# Changing a minibinder against a DUF5069 domain-containing protein

The target is a bacterial DUF5069 domain-containing protein, possibly a single domain of it.

Target sequence: MTTTQAHPEAAANERWDGGVVDNEWKPRPRGWMVGDLEWVARMSDKARAQANGTIGEYIYPCPADKRCLEALELDPQAFKAIAVAAHGDDDLLHAVKSASPAIREGRHEFSTARK

Starting binder sequence: SERAPMLFDLSYMLDVLAVARRRAKSERARRLAEELYRRVKELRREVAKARPERMDKLFDIFEKRYARMLRIAKLVGITEGELAEIAEERARQ

Here is the predicted structure of the unmutated complex.
């Protein structure tokens, strides 16, 4: 038997690239967190969907994606490569924190709530 | 607070679509720009007064209309440089 480590998060993450709602694929909603990072969940769903040709009527990067990427100091293609390679949100979190100069240097600020 | 960035982007979209209407060379392109302009203006009014629980739905609509605006801009020959100039002008207001 191949030991597939089905973490509760892994089972939940079977659909973390967005999901079908009312017969339409949609990315995760705006408030979804990946660790302490806002927006990255939704943005990663769209980046993967763009790479797979399944993004539909959504767009990557949208204006909010651009603001998030600017704060991370990552270009859209670099983030897309990370999102495509990641295996779930925990992997995504570690990869983004490793790749983001802003996070590494302690200057990253991004919040849709703004305090 | 999450409302303000979307309102800014919606106003920017109206600026872009106004340019698109003027630049359109065909009746079809002009009508596409006019129709989207009207729908973006309506969306901006809704976003300005929407209750918080509606914002996720409105953001999805906004994103799809933003994508459509970009397709119309390309159709009528608005360059990425011009899109950036329009954004800079809006930010100065």
């Amino acid at each position: 038997m191949t030991t597939t480590q089905a973490h509760p998060e892994a089972a939940a993450n079977e659909r973390w690239d967005g999901g079908v709602v009312d017969n339409e694929w949609k990315p995760r909603p705006r408030g979804w967190m990946v660790g302490d990072l806002e927006w990255v969940a939704r943005m990663s769903d769209k980046a993967r969907a763009q790479a797979n040709g399944t993004i539909g009527e959504y767009i990557y990067p949208c204006p909010a994606d651009k603001r998030c990427l600017e704060a991370l100091e990552l270009d859209p293609q670099a983030f897309k490569a990370i999102a495509v390679a990641a295996h779930g949100d925990d992997d995504l979190l570690h990869a983004v924190k490793s790749a983001s100069p802003a996070i590494r240097e302690g200057r990253h600020e991004f919040s849709t709530a703004r305090k | 607070s999450e409302r303000a960035p979307m309102l800014f982007d919606l106003s920017y979209m109206l600026d872009v679509l106004a340019v698109a209407r003027r630049r359109a060379k065909s009746e079809r392109a002009r009508r596409l720009a006019e129709e989207l302009y009207r729908r973006v203006k309506e969306l901006r009014r809704e976003v300005a007064k929407a209750r918080p629980e509606r914002m996720d739905k409105l953001f999805d609509i906004f994103e799809k209309r933003y994508a459509r605006m970009l397709r119309i801009a390309k159709l009528v020959g608005i360059t990425e440089g011009e899109l950036a100039e329009i954004a800079e002008e809006r930010a100065r207001q």

All structures and binding outcomes here are computed predictions, and none has been measured in an experiment.

## 1. Position 63

The first candidate has aspartate in place of Glu63, in the binder's third helix. The glutamate forms salt bridges with the target's Arg42 and Lys46, lies against Lys46, Tyr58, Ile59 and Cys62, and hydrogen-bonds to the Ile59 backbone.

In the prediction it comes out far behind the starting design, which remains the template, the best design so far. Aspartate keeps both salt bridges but loses Ile59 and the packing against Lys46. One carbon shorter, it probably supplies the charge without the reach.

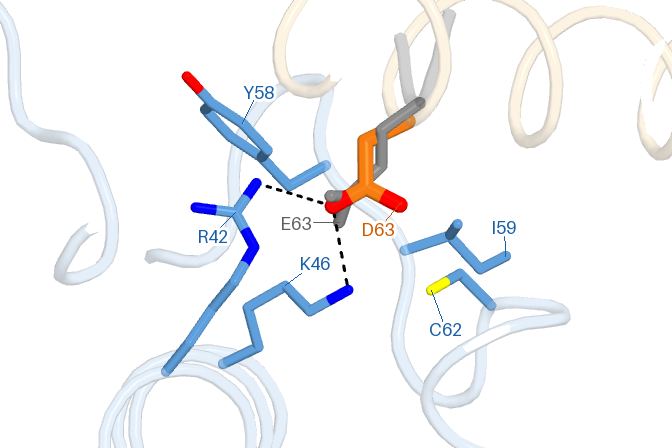
Aspartate in place of Glu63, with the old side chain gray, the new one orange, and target Arg42, Lys46, Tyr58, Ile59 and Cys62 blue. Here and below, any dashes link polar atoms that lie close in one sampled model; the discussion ignores those that don't recur across predictions.

## 2. Position 64

Next comes arginine in place of the binder's Lys64, which pairs with target Glu24 and Glu57 and rests against Glu57 and Tyr58.

The prediction puts this candidate far behind. Arginine retains the packing but forms neither salt bridge and sits near the target's positive Lys26, while binder Glu63 stops packing against target Ile59. Its broader charged tip seems to fit poorly here.

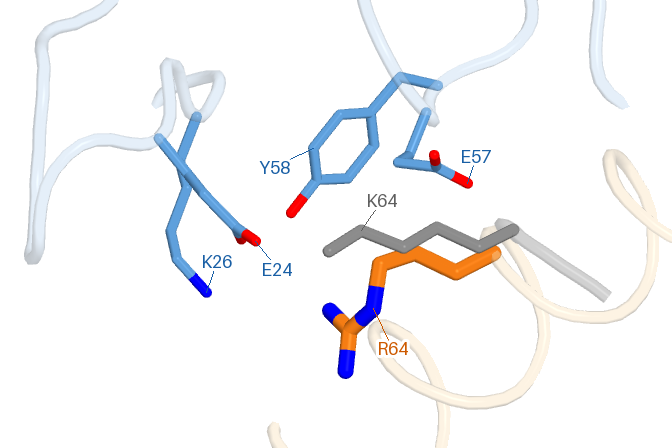
Arginine in place of Lys64, among target Glu24, Lys26, Glu57 and Tyr58.

## 3. Positions 56 and 64

This candidate combines asparagine in place of Asp56 with arginine in place of Lys64, both in helix 3. The old residues form salt bridges, Asp56 with target Arg30 and Lys64 with target Glu24 and Glu57.

It falls far behind in the prediction, with no reliable placement on the target. Asparagine removes a charge, but its share of the loss is unclear because the arginine is already costly alone.

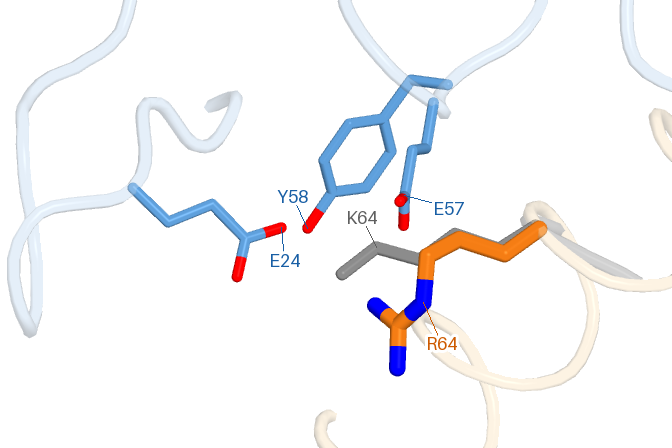
Arginine in place of Lys64, overlaid on the template's pose near target Glu24, Glu57 and Tyr58.

## 4. Position 46

The change here is glutamine in place of Glu46, a residue of binder helix 2 with no consistent target contact.

This candidate comes out ahead in the prediction and becomes the template. Glutamine makes no lasting contact either, so the interface does not explain the gain. Removing a negative charge might act through the binder's own fold or overall charge.

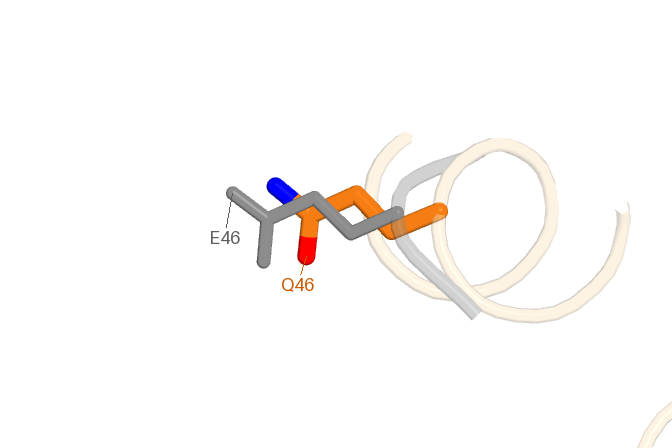
Glutamine in place of Glu46, with no target residue near enough to draw.

## 5. Positions 60 and 64

Helix 3 receives tyrosine in place of Asp60 and phenylalanine in place of Lys64. In this template, Asp60 pairs with target Arg42, Lys64 pairs with target Glu24 and touches Glu57, and both lean on target Tyr58.

The pair lands far behind in the prediction, and the binder's position becomes uncertain. Aromatic rings cannot supply the salt bridges, a likely cause, though neither change is tested alone.

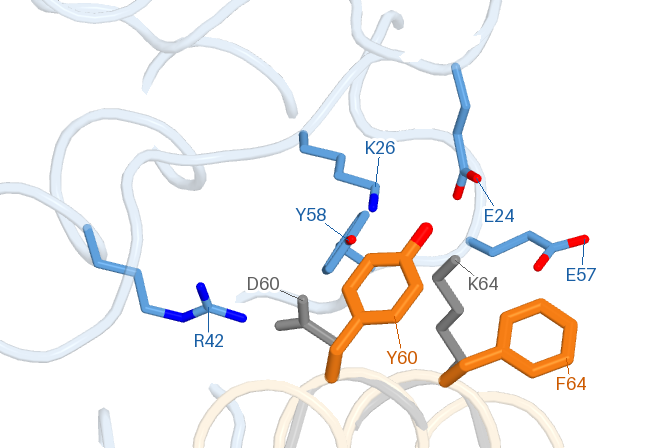
Tyrosine in place of Asp60 and phenylalanine in place of Lys64, overlaid on the template's pose near target Glu24, Arg42 and Tyr58.

## 6. Positions 53 and 64

Proline in place of Glu53 accompanies histidine in place of Lys64. Glu53, early in helix 3, has no stable target partner, whereas Lys64 meets target Glu24, Glu57 and Tyr58.

The prediction leaves this candidate far behind, without a dependable docked arrangement. Histidine is shorter and mostly neutral, so it probably cannot hold Glu24. Proline may also disturb the helix, and the two effects cannot be separated.

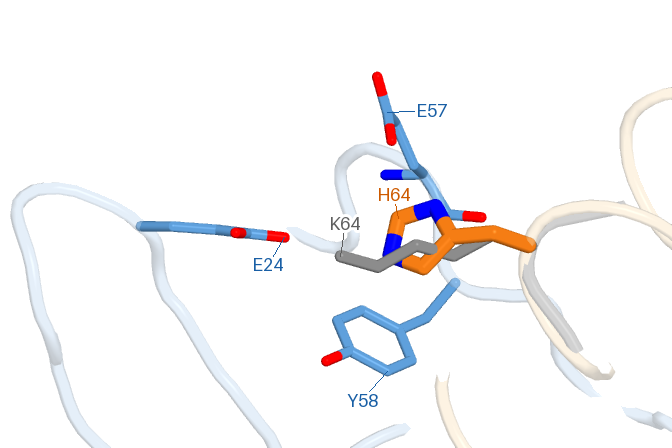
Histidine in place of Lys64, overlaid on the template's pose beside target Glu24, Glu57 and Tyr58.

## 7. Position 5

In binder helix 1, the candidate carries leucine in place of Pro5, which only grazes target Arg67.

It comes out ahead in the prediction, so Leu5 joins Gln46 in the template. Leucine lies against Arg67, and replacing proline may also steady the helix. Elsewhere, binder Glu63 now sits near the like-charged target Asp65, which does not prevent the gain.

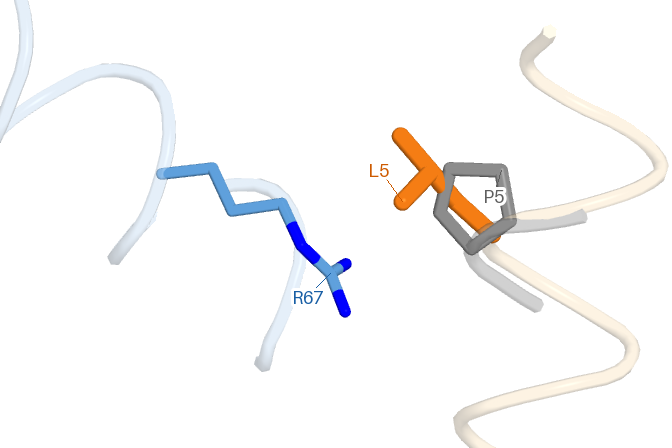
Leucine in place of Pro5, beside target Arg67.

## 8. Position 63

Aspartate in place of Glu63 is now tried on the updated template. The glutamate still contacts target Arg42, Lys46, Tyr58, Ile59 and Cys62, with Asp65 nearby.

This candidate ends up far behind in the prediction. Both salt bridges and the Ile59 backbone hydrogen bond survive, and Asp65 is no longer close, but packing against Lys46, Ile59 and Cys62 disappears. That suggests glutamate's extra carbon matters for a snug fit as well as for reach.

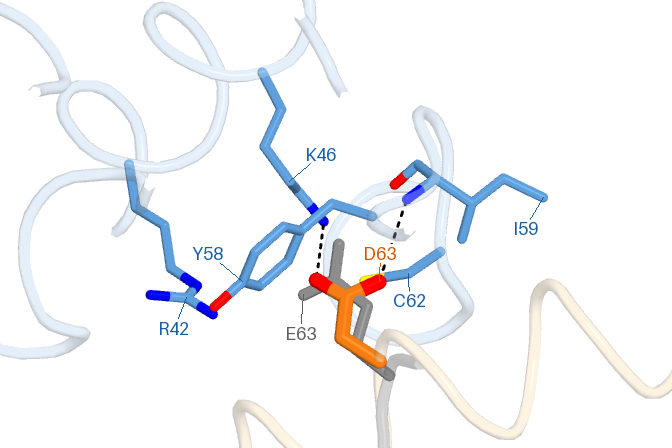
Aspartate in place of Glu63, with target Arg42, Lys46, Tyr58, Ile59 and Cys62.

## 9. Position 59

The next change is tyrosine in place of Phe59, whose ring extends from binder helix 3 to target Arg30, Trp39, Arg42 and Ala64.

The prediction has it about level, and the template stands. Tyrosine trades the Arg42 contact for Cys62 and adds a hydrogen bond to the Ala64 backbone. Its hydroxyl seems to fit, but the new bond may only repay the cost of leaving water.

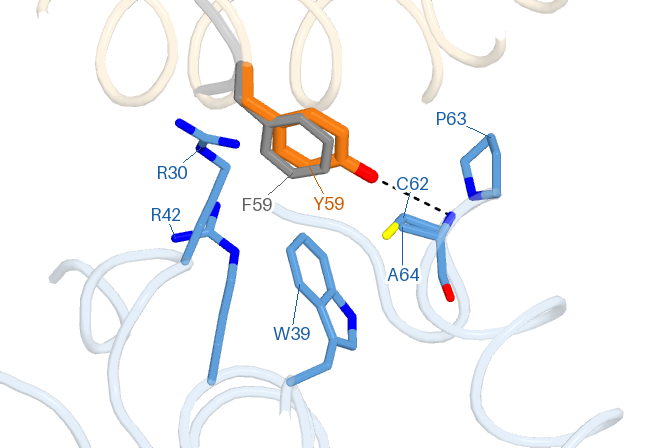
Tyrosine in place of Phe59, near target Arg30, Trp39, Arg42, Cys62 and Ala64.

## 10. Positions 59 and 63

Here the binder has tyrosine in place of Phe59 and aspartate in place of Glu63. The phenylalanine covers the patch around target Trp39, while the glutamate bridges target Arg42 and Lys46.

Together they come out behind in the prediction. Tyr59 touches target Arg30, Trp39 and Cys62 without bonding to Ala64. Asp63 keeps the salt bridges and backbone hydrogen bond but packs only against target Tyr58. Given the single changes, aspartate is the likelier cause.

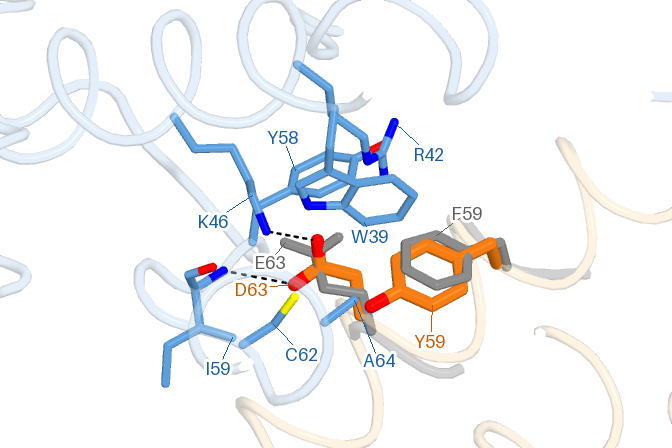
Tyrosine in place of Phe59 and aspartate in place of Glu63, near target Trp39, Arg42, Lys46 and Tyr58.

## 11. Position 66

Farther along helix 3, this candidate has isoleucine in place of Tyr66, which rests on target Ile59 and Pro63.

In the prediction it drops far behind, and no trustworthy pose emerges. Isoleucine is hydrophobic, but its short, branched side chain probably cannot span those two residues as a flat ring does.

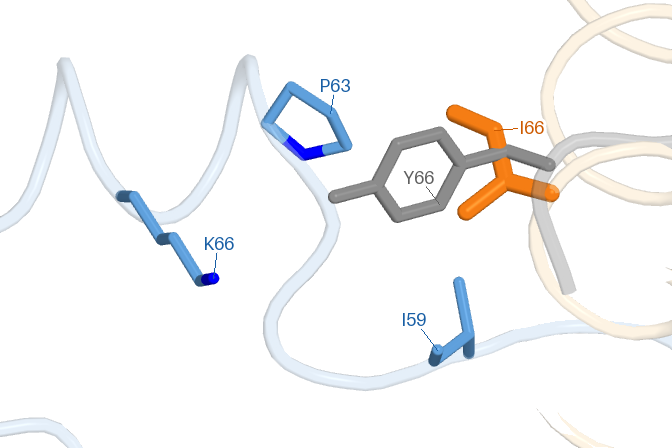
Isoleucine in place of Tyr66, with target Ile59, Pro63 and Lys66.

## 12. Position 63

The binder now takes phenylalanine in place of Glu63, the partner of target Arg42, Lys46 and the Ile59 backbone.

The candidate comes out far behind in the prediction and cannot be placed with confidence. A bulky, uncharged ring presumably crowds this polar site while leaving its positive charges unpaired.

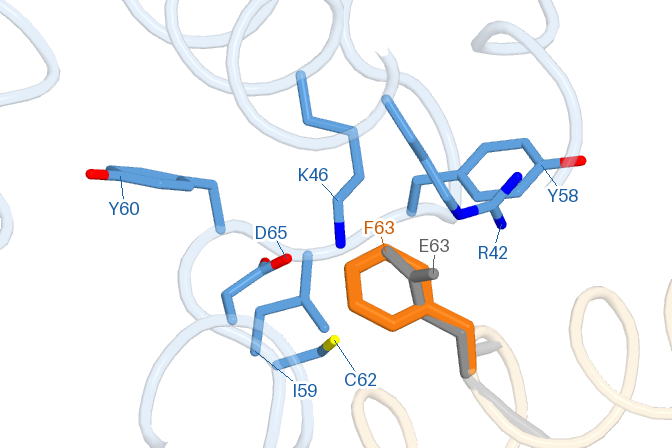
Phenylalanine in place of Glu63, overlaid on the template's pose among target Arg42, Lys46, Tyr58 and Ile59.

## 13. Positions 59 and 63

Leucine in place of Phe59 is paired with aspartate in place of Glu63. Both old binder residues contact target Arg42, with Phe59 also reaching Trp39 and Glu63 reaching Lys46.

The prediction places the pair far behind, with the docking unresolved. Shortening two neighboring side chains may loosen the fit, but aspartate alone causes a large loss, so this says little about leucine.

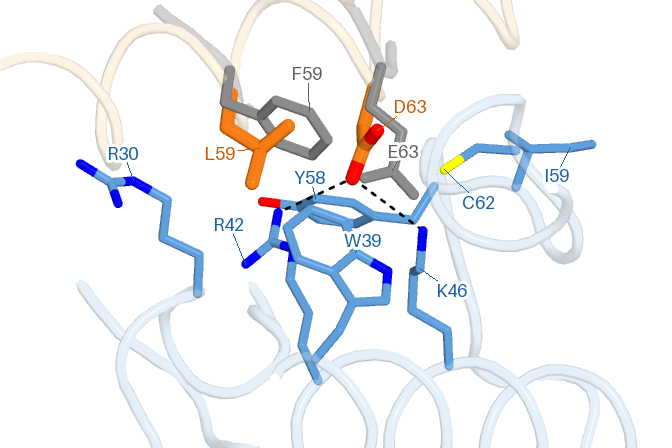
Leucine in place of Phe59 and aspartate in place of Glu63, near target Arg30, Trp39, Arg42 and Lys46.

## 14. Positions 59 and 86

This candidate has glutamine in place of Phe59 and methionine in place of Ile86. Phe59 touches target Arg30, Trp39, Arg42 and Ala64, while Ile86, in helix 4, has no regular target contact.

It moves ahead in the prediction, and both changes enter the template. Gln59 lies against target Arg30 and Trp39, and Met86 finds no consistent partner. Binder Asp56 gains packing against target Arg30 and a hydrogen bond to its backbone, while binder Glu63 loses touch with target Ile59 and is no longer near Asp65. A slimmer residue at 59 may let the helix settle differently, but neither change can be credited alone.

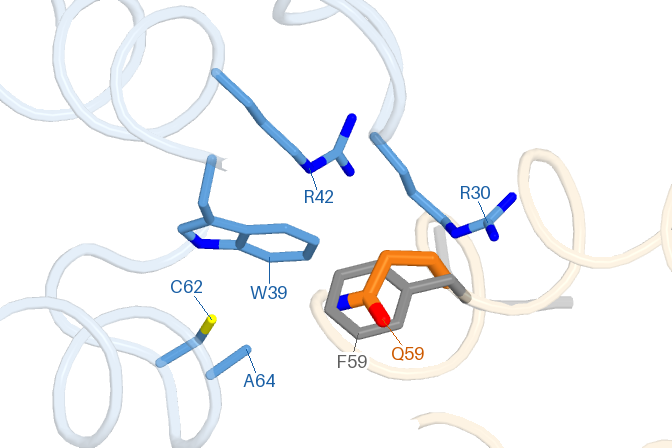
Glutamine in place of Phe59, with target Arg30, Trp39, Arg42, Cys62 and Ala64.

## 15. Position 55

The change is leucine in place of Met55, a helix 3 residue that just brushes target Arg30.

This one comes out behind in the prediction. Leucine touches Arg30 just as lightly, so the contacts offer no explanation. Its branching might fit less well within the binder.

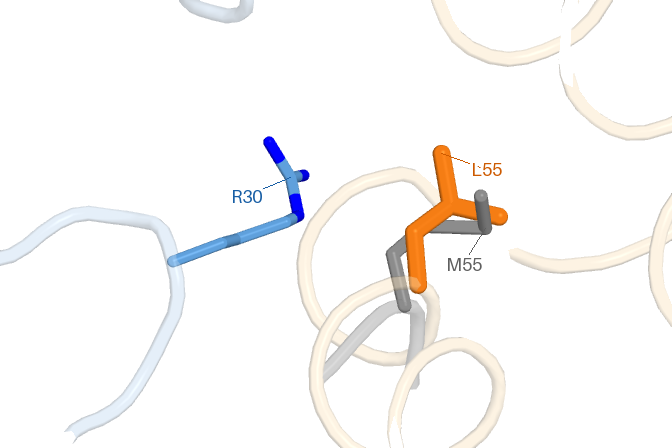
Leucine in place of Met55, beside target Arg30.

## 16. Position 9

Helix 1 receives asparagine in place of Asp9, which sits against target Pro63 and forms a salt bridge with target Arg67.

The prediction puts the candidate behind. Asparagine keeps the Pro63 contact but loses the salt bridge, and new packing between binder Leu5 and target Ala64 does not compensate. Since aspartate and asparagine are similar in size, charge is the likely difference.

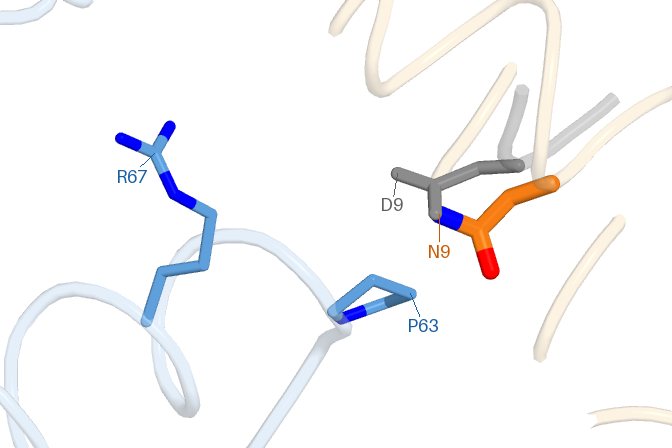
Asparagine in place of Asp9, with target Pro63 and Arg67.

## 17. Position 60

This candidate carries glutamate in place of Asp60, which now reaches from helix 3 to pair with both Lys26 and Arg42 of the target and touch Tyr58.

It comes out far behind in the prediction. Glutamate holds Arg42 and Tyr58, even adding a hydrogen bond to the latter, but loses Lys26. Binder Asp56 also loses its bond to the target Arg30 backbone, and binder Glu63 its packing against target Lys46. The extra length probably pushes neighboring contacts out of alignment.

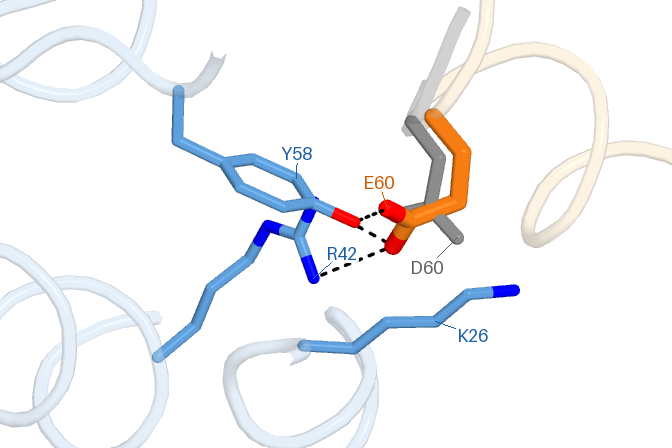
Glutamate in place of Asp60, among target Lys26, Arg42 and Tyr58.

## 18. Position 5

In helix 1, the binder takes aspartate in place of Leu5, which lies along target Arg67.

Candidate and template are about even in the prediction, so leucine stays. Aspartate keeps the packing and adds a salt bridge to Arg67. That such different residues fare alike suggests the earlier gain comes from removing proline or from touching Arg67 more closely, rather than from hydrophobicity.

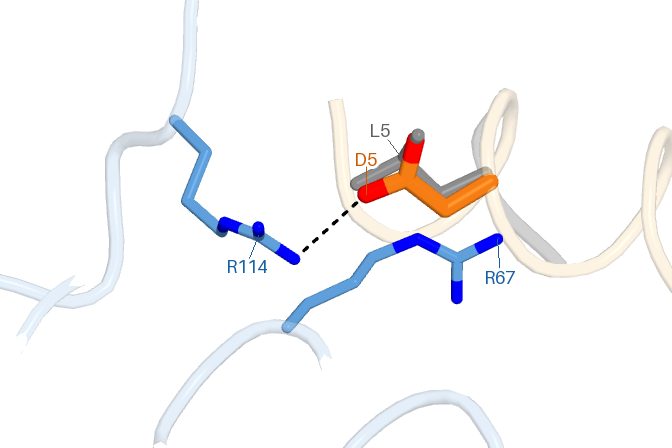
Aspartate in place of Leu5, near target Arg67 and Arg114.

## What this target wants from a binder

The best design is candidate 14, carrying Leu5, Gln46, Gln59 and Met86. It comes out far ahead of the start in the prediction, with a confidently modelled interface.

Final binder sequence: SERALMLFDLSYMLDVLAVARRRAKSERARRLAEELYRRVKELRRQVAKARPERMDKLQDIFEKRYARMLRIAKLVGITEGELAEMAEERARQ

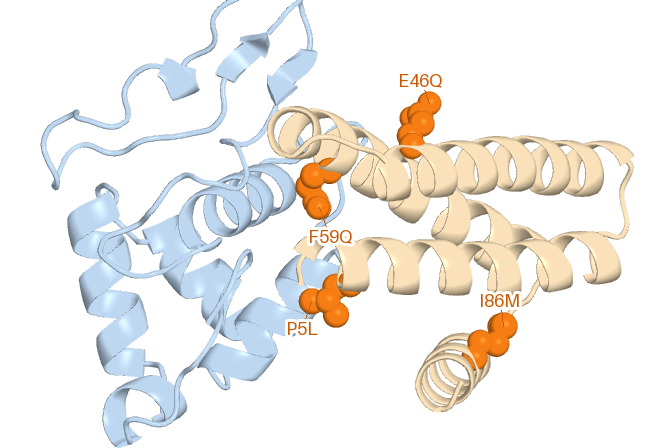
The final complex, with the target pale blue, the binder pale orange, and side chains that differ from the start as orange spheres.

The predictions favor charged side chains of particular lengths along binder helix 3: aspartate at 60 for target Lys26 and Arg42, glutamate at 63 for target Arg42 and Lys46, and lysine at 64 for target Glu24 and Glu57. All three also rest on target Tyr58. On helix 1, they favor aspartate at 9 and either leucine or aspartate at 5, facing target Arg67. Binder Glu2 and Asp56 pair with target Arg30, and Glu2 also contacts target Thr112, though neither position is tested alone.

The target's nonpolar Ile59 and Pro63 are covered by binder Phe62, Tyr66, Ala67 and Leu70. Only position 66 is varied, and there the ring is strongly favored over isoleucine. Binder position 59 is more tolerant, accepting phenylalanine, tyrosine or, alongside Met86, glutamine against target Arg30 and Trp39.

The predictions argue against proline at binder position 5, removing the charge at 9, leucine at 55, and aromatic rings in the charged cluster at 60, 63 and 64. Within that cluster, even a change that preserves charge brings a large predicted loss, so length and shape appear to matter along with sign.